Q: What are the target and the starting design?

A: The target is a tetratricopeptide repeat protein from a Bryobacterales bacterium: MAPLNETPRSAVQWHSAAMEELESGHIEDALRSLRRAVEIDPRAWRAWNDLGVVLEALGNRRDAVHCYGRALRAAPDAEEPRRNLMLLALGLSLERSLEMAPPRGNRALLATAR

The binder is a nanobody that starts as: QVQLVESGGGLVQAGGSLRLSCAASGITFPIYVLAWYRQDPGKQRALVARIYTNGITVYDDSVKGRFTISRDNAKNTVHLQMNSLKPEDTAVYYCNAAFSTFYQGYWGQGTQVTVSS

Predicted complex (target, then binder):
Amino acid sequence: MAPLNETPRSAVQWHSAAMEELESGHIEDALRSLRRAVEIDPRAWRAWNDLGVVLEALGNRRDAVHCYGRALRAAPDAEEPRRNLMLLALGLSLERSLEMAPPRGNRALLATAR
Amino acid sequence: QVQLVESGGGLVQAGGSLRLSCAASGITFPIYVLAWYRQDPGKQRALVARIYTNGITVYDDSVKGRFTISRDNAKNTVHLQMNSLKPEDTAVYYCNAAFSTFYQGYWGQGTQVTVSS
Repeated sequence: MAPLNETPRSAVQWHSAAMEELESGHIEDALRSLRRAVEIDPRAWRAWNDLGVVLEALGNRRDAVHCYGRALRAAPDAEEPRRNLMLLALGLSLERSLEMAPPRGNRALLATAR
Repeated sequence: QVQLVESGGGLVQAGGSLRLSCAASGITFPIYVLAWYRQDPGKQRALVARIYTNGITVYDDSVKGRFTISRDNAKNTVHLQMNSLKPEDTAVYYCNAAFSTFYQGYWGQGTQVTVSS
């Protein structure tokens, strides 16, 4: 999505731009757009969650944990960031278990944990 | 310009095996949750198996112990090994690649699996 005459974008517009960039394979652009979205609106839990997903996939687990935590602070009942955090903790607990979210939040951990 | 292409479907006798493959182009596969869905005539697509970016898997109860999903991020492929097939497994199987909260993911064209008695 192209900027409109240098007018500042909203957090929602930056988040939408990031999704388009991901669909086009422009991952670094998507990261920048997601960071802008959460900077403008720190309560945008979906943008925090999506930023965490991208960071985790690129190997940045520390920042991904932070992003999922921010998403949960903004939306404590949101299933997806809770699930993502539990899945990340399980991956780390091939290294060791971390109970960052209670067990009820993620069927993947319950069904197929390895 | 994302494309997902399934292969490996076909006709097989009950008790047999098939391996479905899905090749993806135009996406960066490591950030996508990958899945296989099935569709029976007149019904909505139903999840069969899902594999997350960290390798954790989820299966529908009806296929646990018989089907195995796997991913190869270097080759941009996802597979479904289908063992001990039953006539009730007959369906069109679809490959899916989707972002966590943004489920406007990508779908393949589907591959027919037919299991005869």

Every structure and outcome here is computed, and none comes from a binding measurement. Residues are numbered sequentially along each chain, not by an antibody scheme. Mutations are always in the binder, and each candidate is compared with the baseline, the best design so far.

Q: How does the starting design sit?

A: In CDR3, F99 rests on target M19, L22, D50, V53 and V54, S100 and T101 hydrogen-bond to target E80, and Y106 lies against target E23. In CDR1, T28 meets target I27, and I31 meets target L22 and A57. CDR2's Y52, N54 and I56 gather around target L87.

Q: Is the candidate with F99L and S100G a stronger binder?

A: No, it's predicted to be weaker, and it has no reliable pose. Leucine may cover less of the target's largely hydrophobic patch than F99 does, and glycine lacks the hydroxyl that S100 can offer target E80.

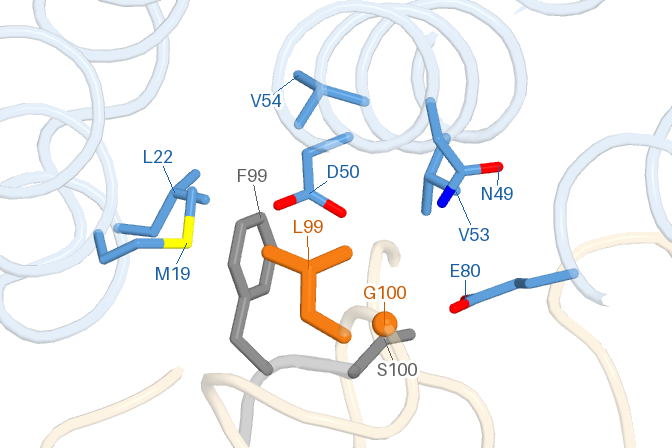
F99L and S100G near target M19, L22 and E80, with old side chains gray, new ones orange and target residues blue. Dashes in these pictures mark polar contacts in a single prediction; the text goes by what most predictions agree on, which may be fewer bonds.

Q: Give a verdict on Y52W, G55Q, F99P and S100I: tighter, looser or the same?

A: Looser, by prediction. No trustworthy placement emerges, so the cause is uncertain. Proline removes F99's ring and constrains the backbone, while isoleucine cannot reproduce S100's side-chain hydrogen bonding.

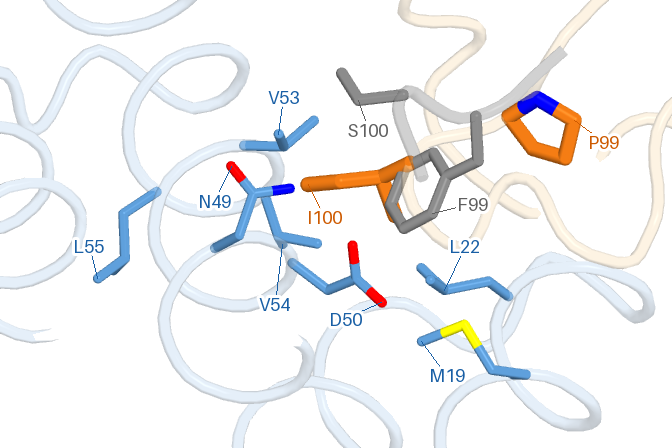
S100I and F99P laid onto the earlier pose, near target M19, D50 and V53.

Q: Does the candidate with S100T and Y106K outperform the baseline?

A: No, they're predicted to perform alike, so the baseline stays. K106 forms a salt bridge with target E23, and T100 rests on target D50 instead of bonding to E80. As the pose shifts, binder F29 reaches target L58, but F99 leaves target D50, V53 and V54. The gains and losses may cancel.

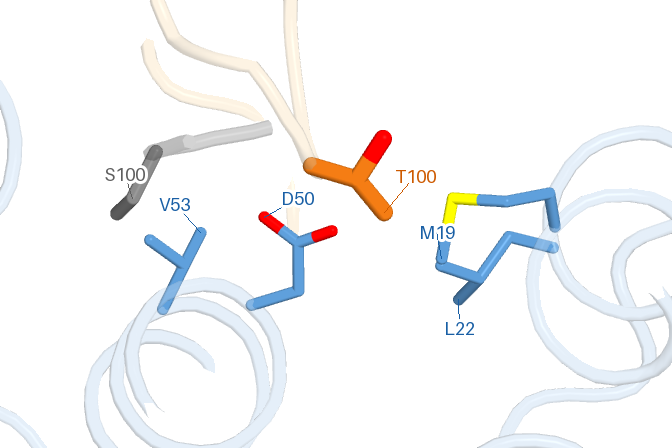
S100T near target D50 and V53, with the old binder laid onto the new pose.

Q: Do I56T, V58L, F102W and Y106L sacrifice binding strength?

A: Yes, predicted strength drops, and the docking is uncertain. Binder V58 and F102 have no steady contacts to lose. A small polar threonine may poorly replace I56 against target L87, L90 and A108, but no mutation can be singled out.

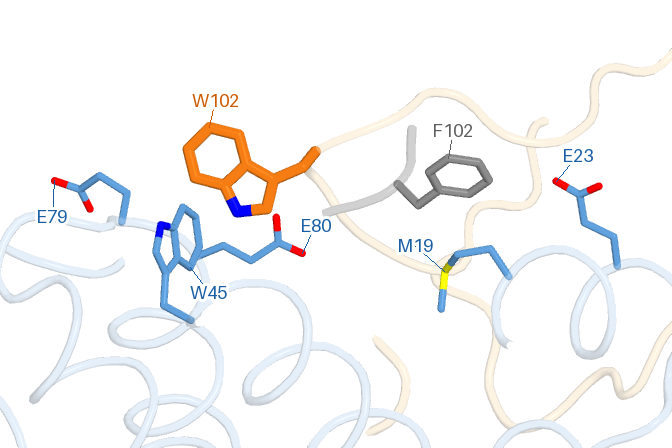
F102W laid onto the earlier pose, near target W45 and E80.

Q: Say whether Y32L, Y52F, F99L and T101N raise binding.

A: They don't; they lower it in the prediction, leaving no dependable pose. Binder Y32 only grazes the target, so the changes at F99, at T101 beside target E80, or at Y52 beside target L87 may matter more.

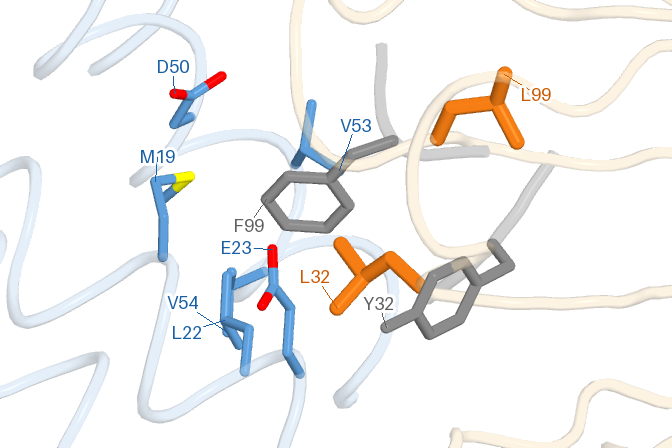
F99L and Y32L near target L22, E23 and V53.

Q: Is the candidate with T53R, T101S and F102W predicted to be the better binder?

A: Yes, far better, and it becomes the baseline. Where F102 has no steady contact, W102 nestles against target W45, R46, N49, D50 and E80 and hydrogen-bonds to D50. Tryptophan plausibly suits this site by pairing a broad ring with an NH donor. R53 reaches target V53, and S101 keeps the backbone bond to target E80 while adding a side-chain bond. The pose shifts, and S100 releases E80.

F102W also appears in an earlier, weaker candidate, so the credit belongs to the combination.

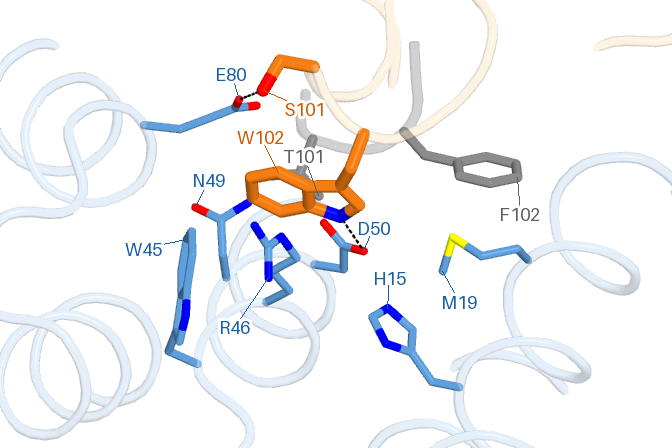
F102W and T101S near target W45, R46, D50 and E80.

Q: Is the candidate with Q104R and Y106N a stronger binder?

A: Yes, it's predicted to be stronger, and both mutations carry forward. Unlike Q104, R104 engages the target, forming a salt bridge with E23. N106 gives up the hydrogen bond Y106 makes to that glutamate, while S100 gains one to target D50. Trading a neutral partner for a charged one may explain the gain.

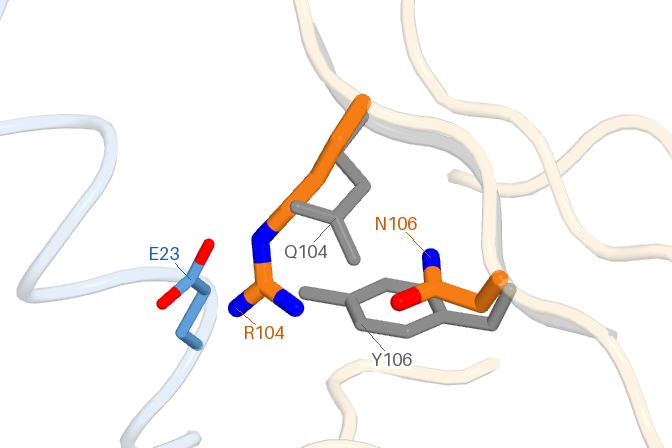
Q104R and Y106N near target E23.

Q: Give a verdict on I31V, I56V and F99Y: tighter, looser or the same?

A: Looser, as modelled. Y99 hydrogen-bonds to target E23 but leaves D50 and V53. V31 trades target L22 for A57, V56 loses target L90, and S100 loses its bond to target D50. New links from R53 to target E56 and from N106 to target E23 apparently cannot repay those losses.

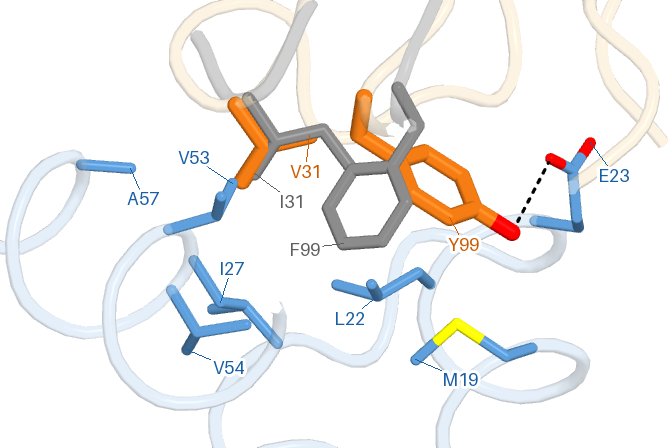
F99Y and I31V near target L22, E23, V53 and A57.

Q: Does the candidate with S101R and Y103R outperform the baseline?

A: No, it's predicted to underperform by a wide margin. R101 only brushes target E80, where serine bonds through both backbone and side chain. R103 stays on target M19 but loses the bond to H15, and W102 comes away from target D50. The arginines may be too long to sit beside the tryptophan without disturbing it.

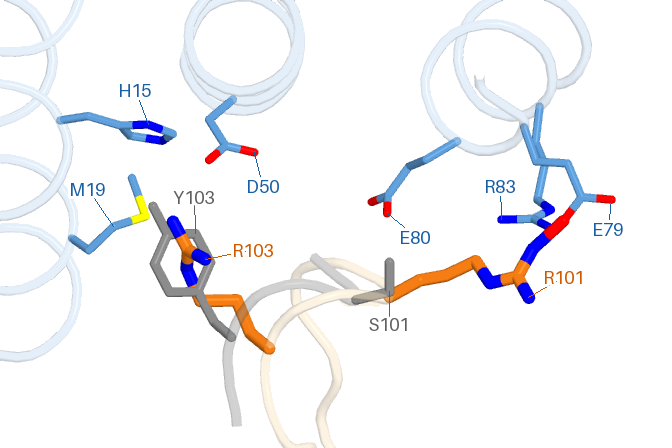
Y103R and S101R near target H15, M19, D50 and E80.

Q: Do R53T, S101T, W102F and R104Q sacrifice binding strength?

A: Yes, a great deal of predicted strength goes, along with any credible pose. These reversions remove the tryptophan that bonds to target D50, the serine at target E80, and the arginines at target N84 and E23. That supports their value as a group without ranking them.

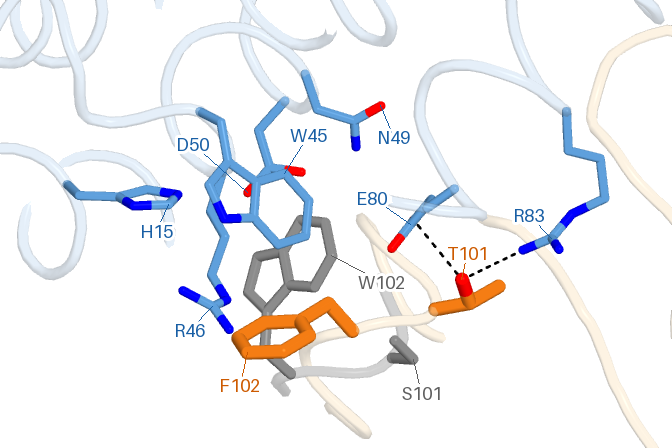
W102F and S101T near target W45, D50 and E80.

Q: Say whether I27L, N54D, F99S and S100Q raise binding.

A: They don't; predicted binding falls sharply, and the placement is unresolved. Serine cannot match F99's hydrophobic surface. Aspartate also lacks the amide donor with which binder N54 can bond to the backbone of target L87. Either could contribute.

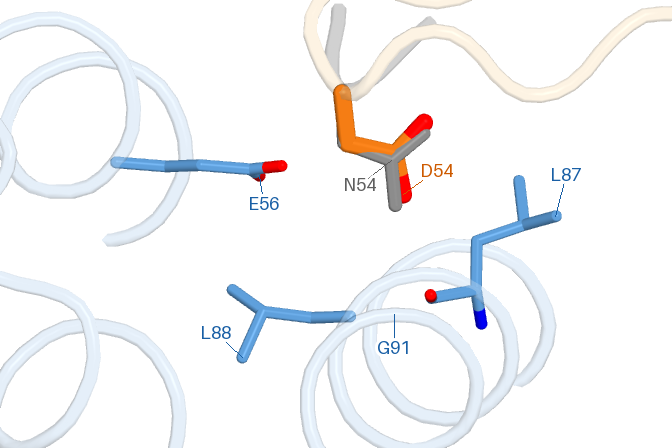
N54D laid onto the earlier pose, near target E56 and L87.

Q: Is the candidate with I56L and F99Q predicted to be the better binder?

A: No, far worse, with no convincing pose. I56L keeps a hydrophobic side chain for target L87 and L90. The likelier cause is replacing F99's ring with a polar amide at target M19, L22 and V53.

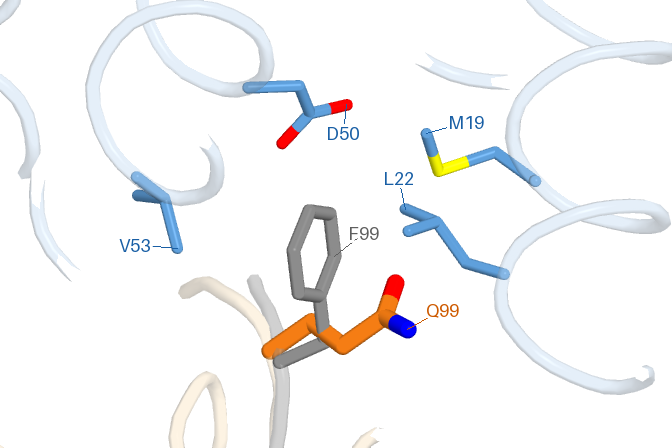
F99Q near target M19, L22, D50 and V53.

Q: Is the candidate with Y52F, N54Q, F99L and W102Y a stronger binder?

A: No, it's predicted to be much weaker. F52 keeps its contacts, and Q54 bonds to target E56 instead of the L87 backbone. L99 holds target M19 and L22 but loses D50 and V53. Y102 hydrogen-bonds to target N49 and D50, yet no longer lies snugly against them. Thinner packing at binder positions 99 and 102 may outweigh the new bonds.

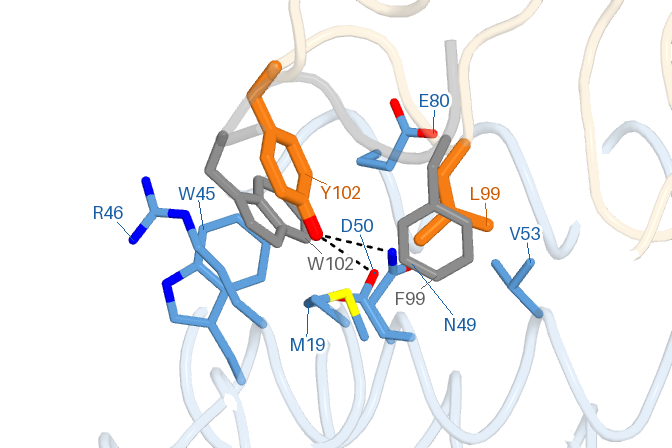
W102Y and F99L near target M19, W45, N49 and D50.

Q: Give a verdict on N54G and Y103K: tighter, looser or the same?

A: Much looser, by prediction. G54 loses the bond to target L87. K103 leaves target H15 and M19 for a salt bridge with E23. Meanwhile W102 moves toward target H15, losing W45, N49 and its bond to D50, which suggests that the lysine pulls the loop out of place.

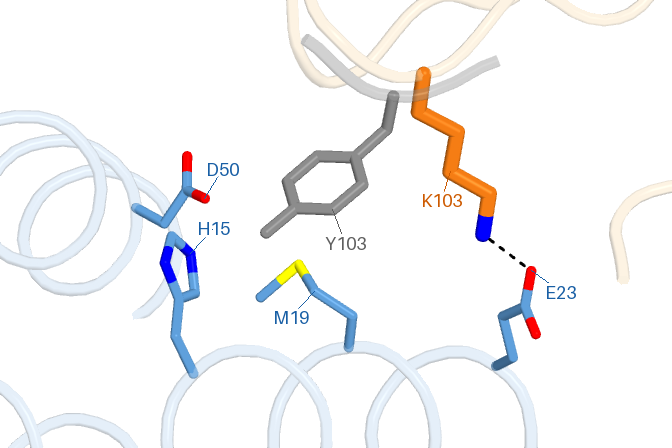
Y103K near target H15, M19 and E23.

Q: Does the candidate with I31Y, S100Q and Y103F outperform the baseline?

A: No, it falls far short in the prediction. Y31 adds contacts with target I27 and A57, and Q100 bonds to target N49 and D50. However, F103 loses the bond to target H15, and W102 parts from target D50. The longer glutamine may be competing with the tryptophan for that aspartate.

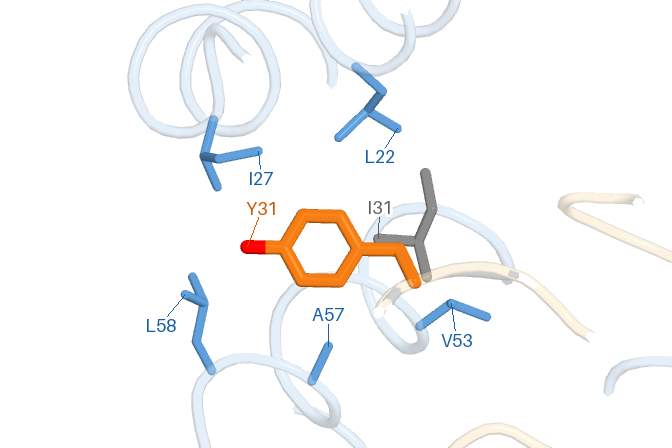
I31Y near target L22, I27 and A57.

Q: Do N54G and Y103V sacrifice binding strength?

A: No, predicted strength is preserved, and the baseline stays. The bonds to target L87 and H15 both go, so they seem dispensable. V103 stays on target M19, and W102 keeps its contacts. This candidate differs from the N54G and Y103K one only at position 103, which ties that large drop to the lysine.

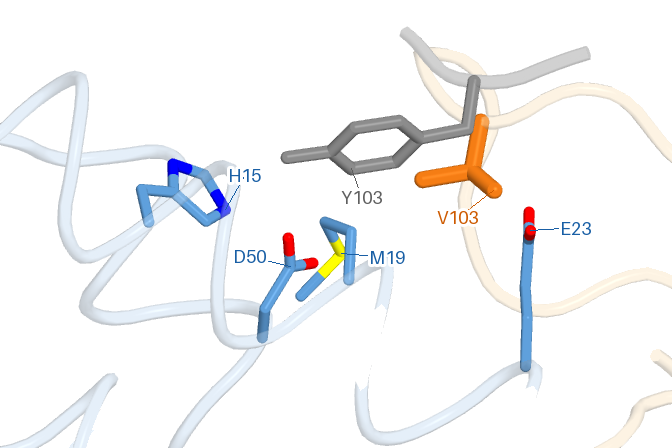
Y103V near target H15 and M19.

Q: Say whether I56T and F99N raise binding.

A: They don't; they lower computed binding greatly, and no clear pose remains. Both put smaller polar side chains where the baseline covers hydrophobic surface, with I56 on target L87 and L90 and F99 on target M19, L22 and V53. Losing that cover is a plausible cause.

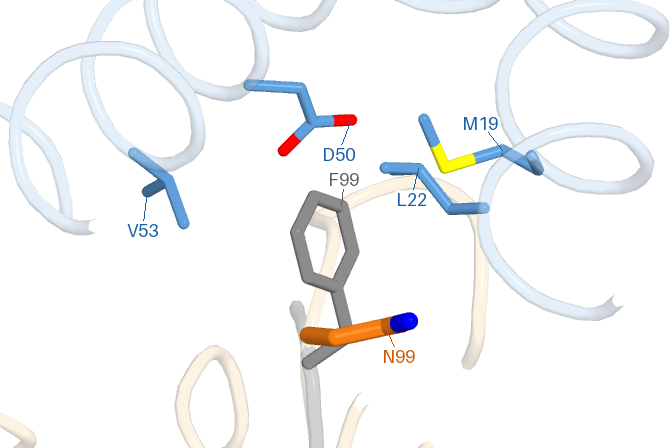
F99N near target M19, L22 and V53.

Q: Is the candidate with I31F and S101V predicted to be the better binder?

A: No, far worse, and its position on the target is doubtful. Valine has no hydroxyl for target E80, and phenylalanine may crowd the space I31 occupies beside target L22. The two effects can't be separated.

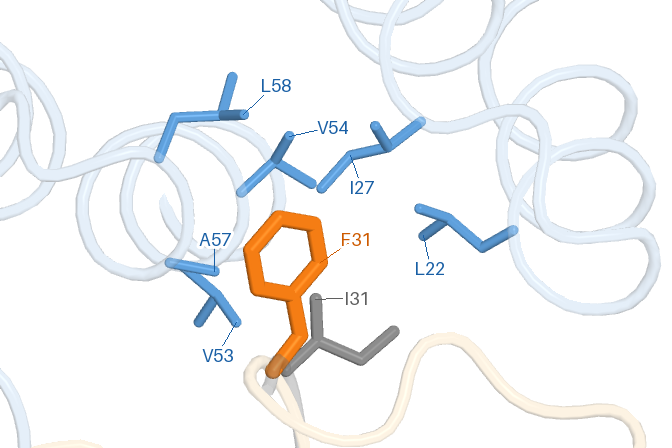
I31F laid onto the earlier pose, near target L22, I27 and A57.

Q: Is the candidate with T28P, Y52L, N54Q and Y103S a stronger binder?

A: Yes, it's predicted to be stronger, and it becomes the baseline. P28 rests on target L22 instead of bonding to its backbone. L52 keeps target R83 but leaves L87, Q54 lies on L87 and bonds to target N84, and S103 just skims target M19.

The pose shifts, bringing binder V2 and Y32 to target E23 and giving R53 a salt bridge with target E56. Binder I31 leaves target L22, and I56 leaves target L87 and L90. The new seating may explain the gain better than any single mutation.

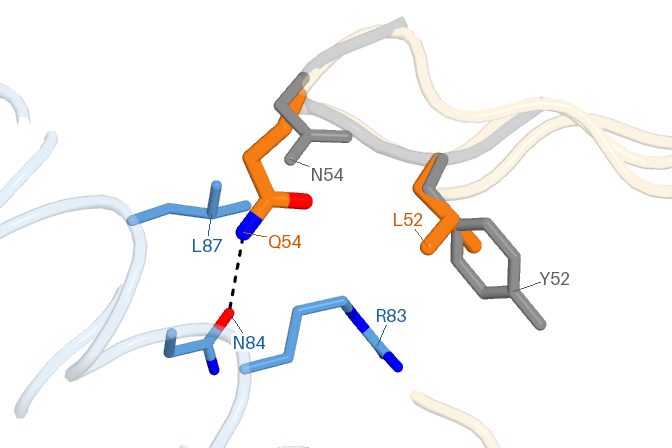
N54Q and Y52L near target R83, N84 and L87, with the old binder laid onto the new pose.

Q: Which design is best overall?

A: That last candidate, which has a confidently modelled interface and is predicted to bind far better than the start. It carries T28P, Y52L, T53R, N54Q, T101S, F102W, Y103S, Q104R and Y106N.

Its sequence is: QVQLVESGGGLVQAGGSLRLSCAASGIPFPIYVLAWYRQDPGKQRALVARILRQGITVYDDSVKGRFTISRDNAKNTVHLQMNSLKPEDTAVYYCNAAFSSWSRGNWGQGTQVTVSS

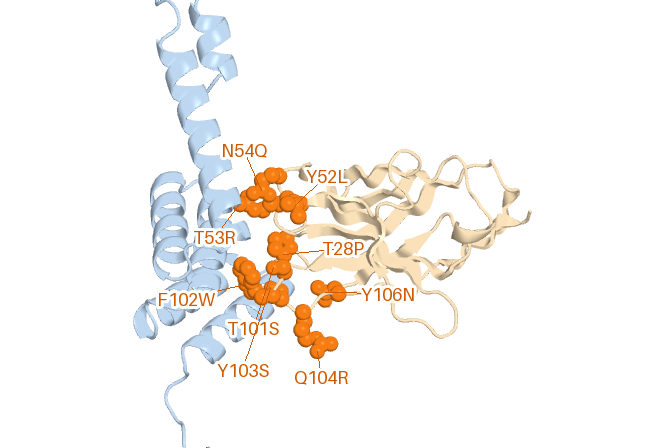
The final complex, with the target pale blue, the binder pale orange and side chains that differ from the start as orange spheres.

Q: What does this target want from a binder?

A: The predictions favor two aromatic anchors in CDR3. F99 covers target M19, L22, V53 and V54, and every candidate replacing it fares worse, though always with other mutations present. W102 fits against target W45, R46, N49 and E80 and bonds to D50. Beside it, the models favor a small hydroxyl at binder position 101 for target E80.

In CDR2, they favor arginine at 53, which reaches target V53, E56, Y68 and N84. Target E23 takes hydrogen bonds from binder Y32 and N106. R104 arrives with a predicted gain, although its salt bridge to E23 is not among the final contacts. Binder positions 54 and 103 are more forgiving, with glutamine and serine in the best design.

The predictions argue against smaller or polar replacements for F99, lysine at 103, and long side chains at 100 or 101. They do not favor a new salt bridge or hydrogen bond that comes at the cost of unseating F99 or W102.